The target is a DUF5063 domain-containing protein from Streptomyces, or possibly one domain of it. Its binding site is a helical surface where greasy side chains lie beside histidines and acidic residues.

Target sequence: MSDFEENARRSVIVHLHHAYLHLVAVCANLPVPISLPEDFEPRETVAVLERVAEISDDQPMPEDQQADLFTGAIMILAATDLVAAMNARFVEWRPMAAMATLEVALDALHDLMEWQAEND

Starting nanobody: QVQLVESGGGLVQAGGSLRLSCAASGRTVFLYLLGWFRQAPGKEREFVAAIGWITGRTYYADSVKGRFTISRDNAKNTVYLQMNSLKPEDTAVYYCAAQDISNLGVSSPGEVDYWGQGTQVTVSS

Modelled complex:
């Protein structure tokens, strides 16, 4: 495994974990709070992410904020699939796509966090 | 490895403008968020601005909001800091920084993985 491959694998997993912790924090501050486990385990968090995405439109908040929650959850879920694919077979574009996906997730979660701060 | 090369620093009168550039290179540059920190004499490095790699979302320290504008050219892997309405308290060494992409916001120096060499900005009264 090249130094590039090892660094890319490790960095993507760290960023995935960090993005998930942002989702945990956002969910704890929703109008109807959702308590998520803080331990991220890639093989076991898919159901958690699917659940959050599924119920995002049930939250009593504006449609834009519902969409931010959905985007955060679904993009972290997509990044989880890319990490699994990258771990199965390393192809240089997979870590790039995972990082791009996580930036989109984090941007949506940060927008939602800003709304939460204004409406607490 | 990521390498960061700043340019554009200098001496300017208060109220003036200056534009800094940071050229980034390296195979792993896509793993990082590019931005700017600064260090005034006798002070710790402080966050100035950052810009999202994909989303283009901009983040600014409160002390520079409305006066500084961060932008980038993805084709050149270059980030710019347009500094307007400069004040003597903006006098500092400005560093380009490559930091953890999950910190889309105001960050501490401890979250920075790579620093440029720095470029001096001096604002005279």
């Amino acid at each position: 495994m090249s130094d590039f491959e090892e660094n890319a694998r490790r960095s993507v997993i760290v960023h995935l974990h960090h993005a998930y912790l942002h989702l945990v924090a956002v969910c704890a501050n929703l109008p109807v709070p959702i308590s998520l486990p803080e331990d991220f385990e890639p093989r076991e968090t898919v159901a958690v992410l699917e659940r959050v995405a599924e119920i995002s439109d049930d939250q009593p908040m504006p449609e834009d904020q519902q969409a931010d929650l959905f985007t955060g959850a679904i993009m972290i879920l997509a990044a989880t699939d890319l990490v699994a694919a990258m771990n199965a077979r390393f192809v240089e574009w997979r870590p790039m796509a995972a990082m791009a996906t996580l930036e989109v997730a984090l941007d949506a979660l940060h927008d939602l966090m800003e709304w939460q701060a204004e409406n607490d | 490895q990521v390498q960061l090369v700043e340019s554009g620093g200098g001496l300017v009168q208060a109220g003036g403008s200056l534009r800094l550039s940071c050229a980034a290179s390296g195979r792993t540059v896509f793993l990082y968020l590019l931005g700017w920190f600064r260090q005034a004499p006798g002070k710790e490095r402080e966050f100035v601005a950052a810009i999202g790699w994909i989303t283009g979302r901009t983040y600014y320290a409160d002390s520079v909001k409305g006066r500084f504008t961060i932008s980038r050219d993805n084709a050149k892997n270059t980030v710019y800091l347009q500094m307007n309405s400069l004040k003597p308290e903006d006098t500092a060494v400005y560093y380009c920084a490559a930091q953890d992409i999950s910190n889309l916001g105001v960050s501490s120096p401890g979250e920075v993985d790579y620093w440029g060499q720095g470029t001096q900005v001096t604002v005279s009264s």

Numbering runs sequentially along each chain, not by an antibody scheme. The nanobody's first binding loop, CDR1, covers target F4 and M99; CDR2 lies along target A100 to E114; and CDR3 reaches target H15, H18 and H110. Every structure and binding effect here comes from computation, not experiment.

In which direction does G52F, in the binder's CDR2, shift predicted affinity?

Result: Downward. The glycine only grazes target E103, and with phenylalanine the variant has no reliable pose, so there are no new contacts to explain the drop. The starting design remains the running best.

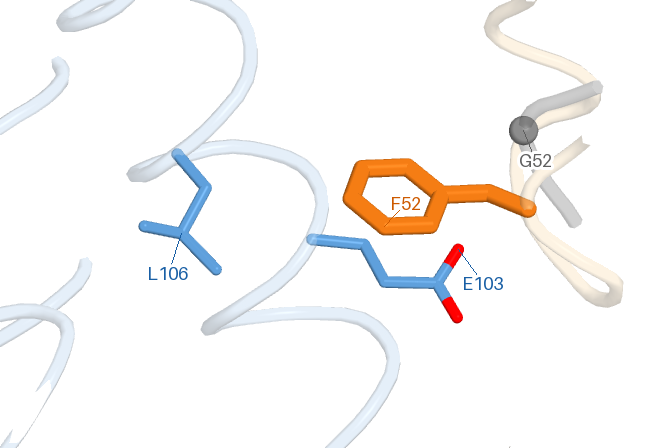
G52F near target E103 and L106, with the old side chain gray, the new one orange and target residues blue. Throughout, dashed lines are the polar contacts of just the one model drawn; some don't hold up in repeat predictions, and the text doesn't count them.

Suppose someone swaps in W53R, also in CDR2. Is that an upgrade?

Result: Yes, a predicted upgrade. Arginine gives up the tryptophan's packing against target A100 but keeps the backbone hydrogen bond to target E103. Positive charge may suit this acidic neighbourhood, although no new salt bridge appears. W53R enters the running best.

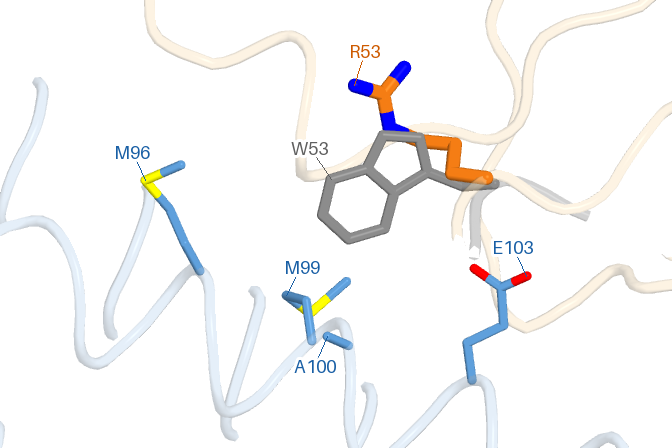
W53R beside target M96, M99, A100 and E103.

Is D100L, in CDR3, likely to strengthen binding?

Result: No, it probably weakens it greatly. The aspartate rests against target H15 and hydrogen-bonds to it. Leucine's side chain cannot form that bond, which may be why the variant finds no dependable pose. The binder keeps D100.

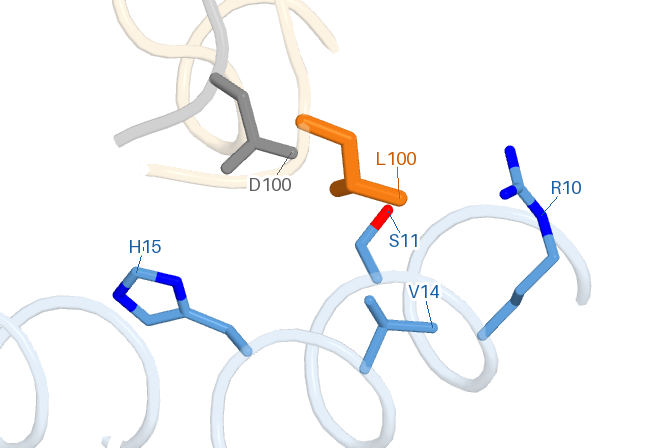
D100L with target R10, S11, V14 and H15.

How does T28P, in CDR1, alter the way the binder recognises the target?

Result: Predicted recognition worsens sharply. Threonine lies against target F4, whereas the proline variant cannot be placed with confidence. Proline restricts the backbone and might distort the loop. The edit is dropped.

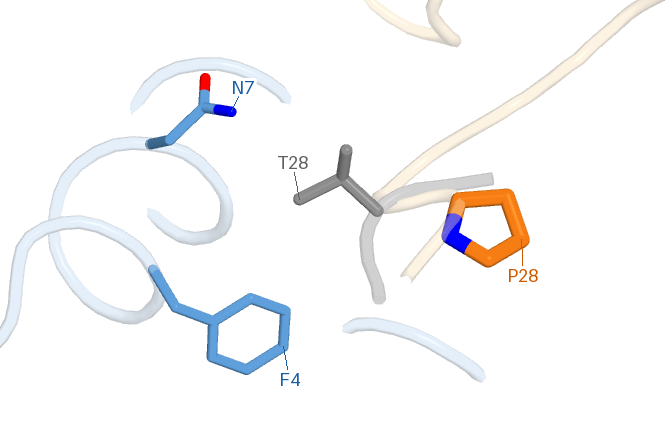
T28P, overlaid on the earlier pose, near target F4 and N7.

What does I54F, in CDR2, do to binding?

Result: It strengthens predicted binding. Phenylalanine keeps the isoleucine's contacts with target A100 and E103 and also reaches target M99, whose flexible, sulfur-bearing side chain is a good partner for a ring. Elsewhere, binder L31 gains a backbone hydrogen bond to target H15 as binder D100 loses its bond there. Binder T55 and R57 form hydrogen bonds to target D107, replacing a salt bridge. I54F joins the running best.

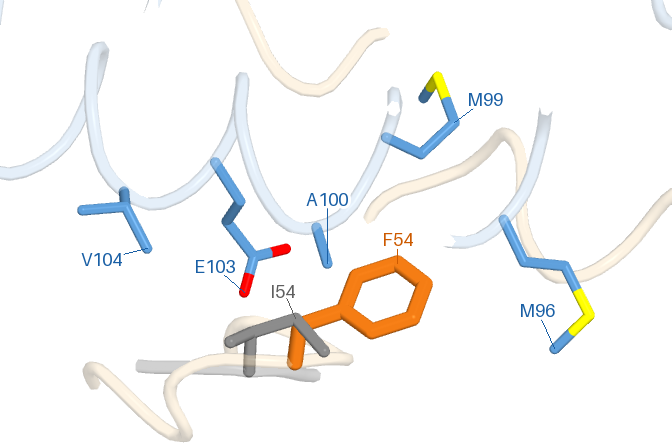
I54F among target M96, M99, A100, E103 and V104.

Does pairing L31F in CDR1 with F54Y in CDR2 help or hurt?

Result: It hurts predicted binding badly. Both original residues touch target M99, and the variant has no trustworthy pose. The extra bulk at binder position 31 or the hydroxyl at 54 could be responsible, but their effects cannot be separated. Neither edit is kept.

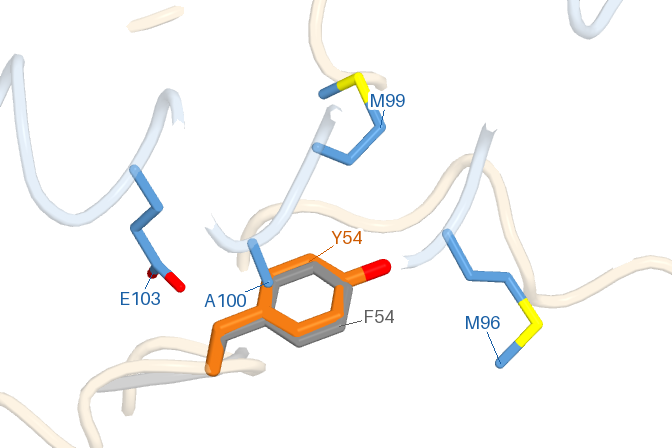
F54Y with target M96, M99, A100 and E103.

Which way do L33H in CDR1 and D100S in CDR3 together move affinity?

Result: Downward; affinity likely drops. Histidine reaches target E103, where the leucine had no steady contact, but serine hardly meets target H15, against which the aspartate rested. Binder L31, I101 and S102 also lose contacts with target H15, L106 and H22, respectively. These losses may outweigh the gain, and the running best stands.

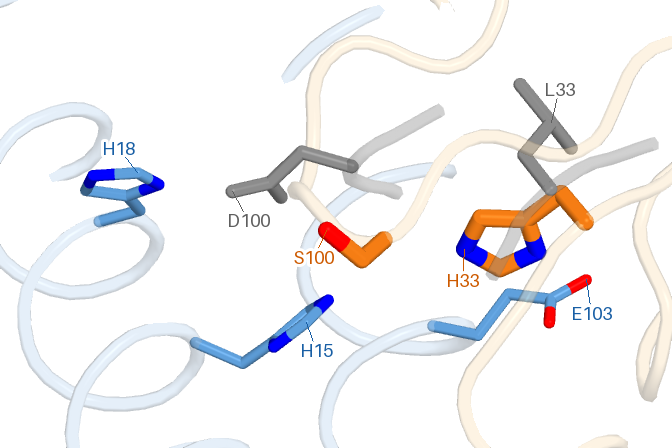
D100S and L33H near target H15, H18 and E103.

Suppose Y32F in CDR1 and S102L in CDR3 go in together. Is that an upgrade?

Result: No, a large predicted downgrade. The binder shifts, and the new phenylalanine meets target M99 and E103, where tyrosine made no lasting contact. Serine sat by target H18 and H22, but leucine ends up against target F4, A8 and P95, while binder R27 and T28 lose F4. The new greasy contacts seem a poor exchange for the old arrangement, and both edits are discarded.

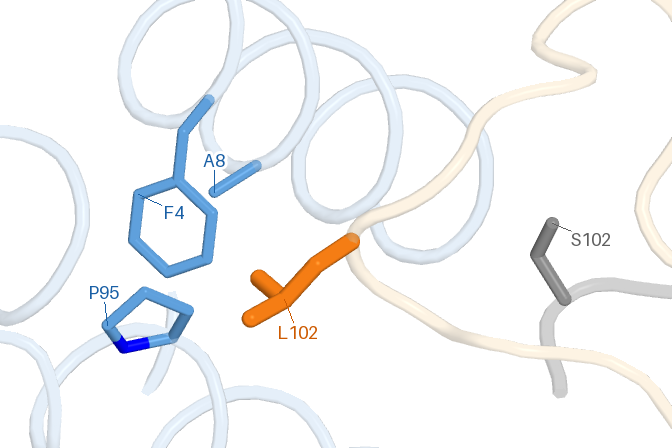
S102L with target F4, A8 and P95, the old binder overlaid on the new pose.

Are F30H in CDR1 and L104I in CDR3 likely to strengthen binding?

Result: No, together they probably weaken it severely. The binder's F30 spans target F4, P95, M96 and M99; in a shifted pose, the more polar histidine keeps only F4 and hydrogen-bonds to target E92. The leucine lay on target L106, H110 and M113, while isoleucine merely brushes target N7, S11 and V14. Lost hydrophobic packing is a plausible cause, though neither edit can be singled out. The running best is unchanged.

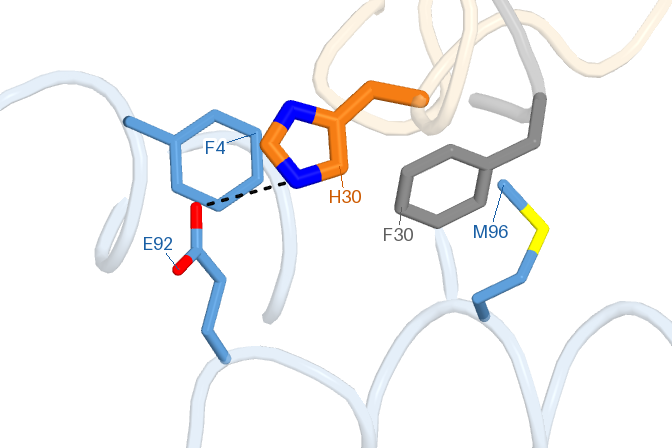
F30H with target F4, E92 and M96, the old binder overlaid on the new pose.

How do G52F in CDR2 and L104A in CDR3 together alter recognition?

Result: Predicted recognition improves. Phenylalanine now lies across target E103, L106 and D107, while alanine gives up nearly all the leucine's contacts. Binder Y59 replaces R57 as the hydrogen-bond partner of target H110. Shrinking the leucine may free room for the ring near target L106. However, the earlier G52F variant also lacked W53R and I54F, so that explanation is unproven. Both edits are carried forward.

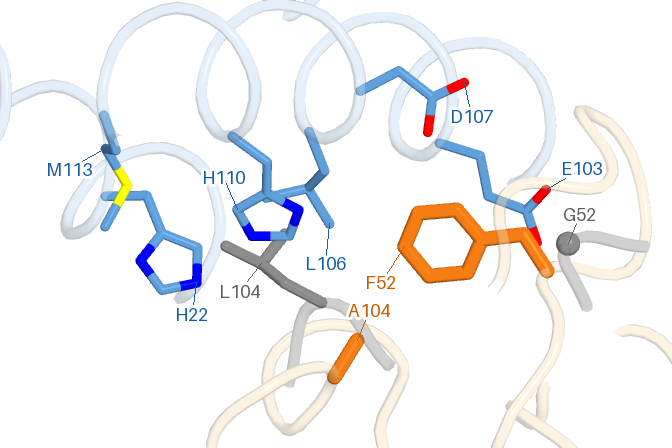
G52F and L104A with target H22, E103, L106, D107, H110 and M113.

What does L31V, in CDR1, do to binding?

Result: It weakens predicted binding. Leucine sits against target S11 and M99, with a backbone hydrogen bond to target H15. The shorter valine only skims target M96, and as the binder moves, its F30 and F52 lose target M99 and L106, respectively. Leucine's reach may help fix the pose, and it stays.

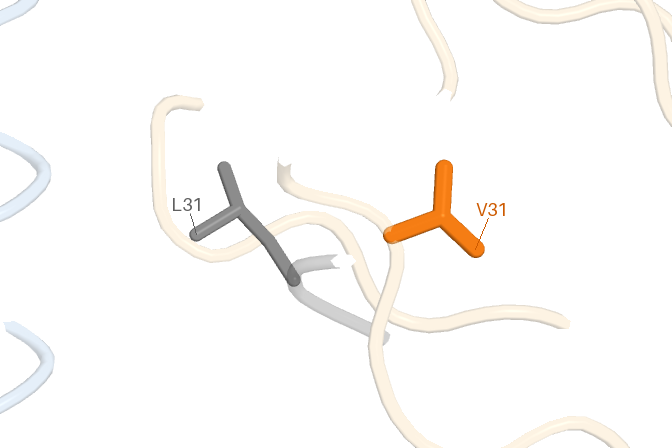
L31V, with the old binder overlaid on the new pose and no target residue near enough to draw.

Does F54M, in CDR2, help or hurt?

Result: It hurts predicted binding considerably. Methionine retains the contacts with target A100 and E103 but, like the original isoleucine, misses target M99. That suggests the ring's contact matters, although so small a change hardly explains the size of the drop. The binder keeps F54.

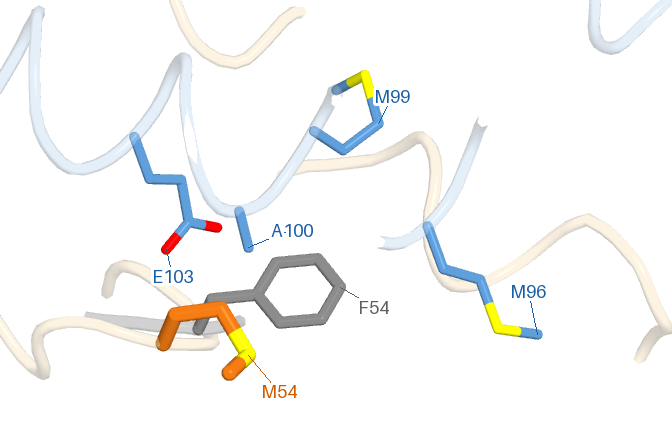
F54M beside target M96, M99, A100 and E103.

In which direction do F52N in CDR2 and S102Q in CDR3 shift affinity?

Result: Steeply downward, by prediction. Asparagine removes the ring lying on target L106, and glutamine lengthens a side chain that hydrogen-bonds to target H18. Either could disturb the fit, but no credible pose emerges to show how. Neither edit is retained.

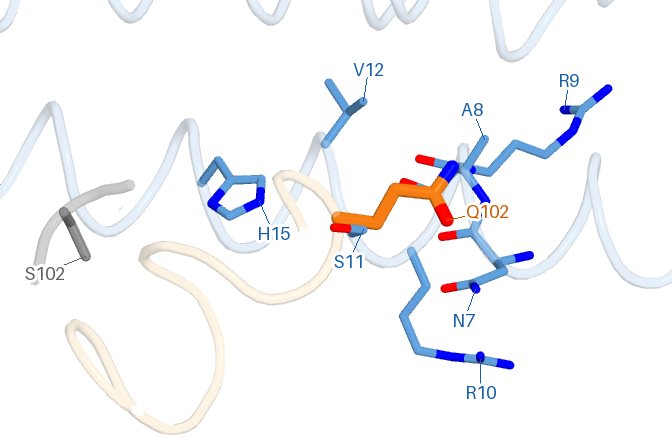
S102Q, overlaid on the earlier pose, near target N7 through V12 and H15.

Suppose someone swaps in F52W, in CDR2. Is that an upgrade?

Result: No, a predicted downgrade. Tryptophan keeps the phenylalanine's partners and adds target H110, but the binder shifts. Its L31, T55 and D100 lose hydrogen bonds to target H15, D107 and H18, respectively, while new polar contacts form with target E103 and D107. The larger ring may gain local packing at the expense of overall fit. The binder keeps F52.

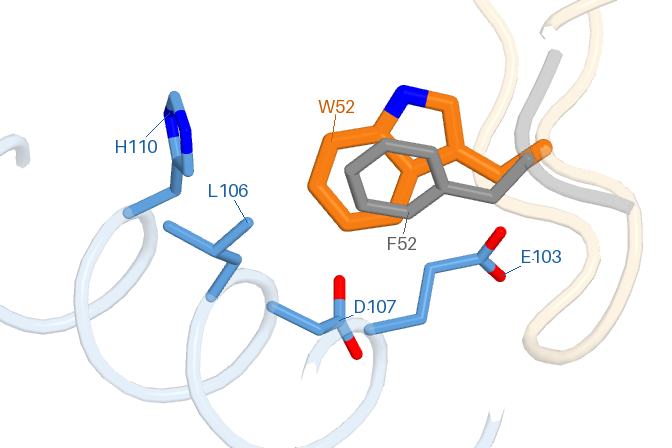
F52W against target E103, L106, D107 and H110.

Is L31S, in CDR1, likely to strengthen binding?

Result: No, it probably weakens it. Like valine, serine loses the leucine's contacts with target S11, H15 and M99 and scarcely reaches target M96. The pose moves, pulling binder R27 and T28 off target F4. This again suggests that a smaller side chain cannot hold the loop in place, and the edit is dropped.

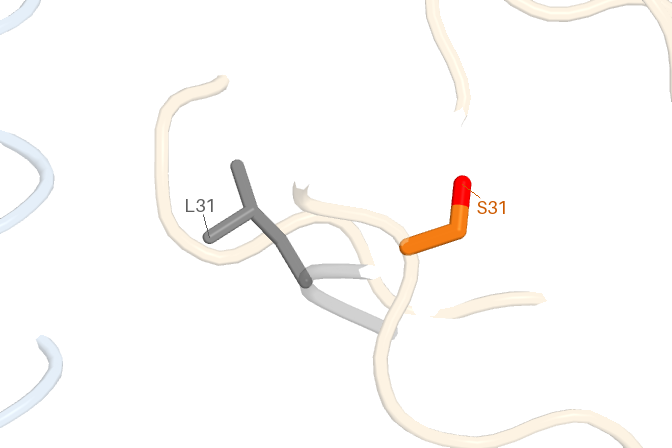
L31S, with the old binder overlaid on the new pose and no target residue within drawing range.

The best design overall carries G52F, W53R, I54F and L104A. It is predicted to bind far better than the start, with moderate confidence in the modelled interface.

Final nanobody: QVQLVESGGGLVQAGGSLRLSCAASGRTVFLYLLGWFRQAPGKEREFVAAIFRFTGRTYYADSVKGRFTISRDNAKNTVYLQMNSLKPEDTAVYYCAAQDISNAGVSSPGEVDYWGQGTQVTVSS

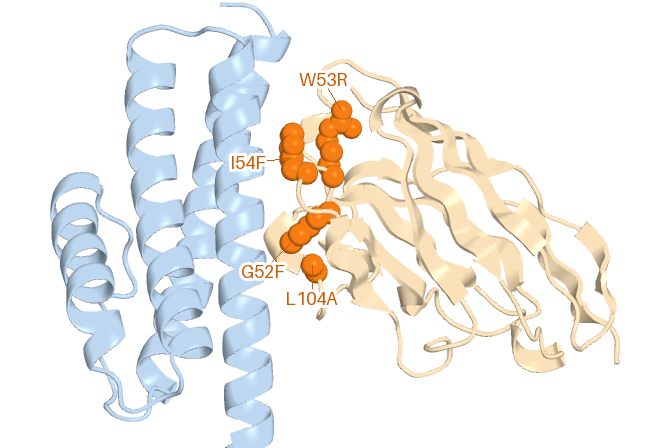
The whole final complex, with the target pale blue, the binder pale orange and the changed side chains as orange spheres.

For this target, the predictions favor hydrophobic cover around its M99, supplied by binder F30, L31, F54 and I101, with binder R27 and T28 resting on target F4. They favor arginine over tryptophan at binder position 53, and phenylalanine at 52 in a design that also has alanine at 104. Polar partners complete the modelled interface: binder D100 and S102 at target H15, H18 and H22, binder Y59 at target H110, and binder T55 and R57 along the target's acidic stretch from E103 to E114.

On the binder, the predictions argue against proline at 28, smaller residues at 31, tryptophan at 52, methionine at 54 and leucine at 100. They also caution against gaining a local contact if it pulls the other loops out of place.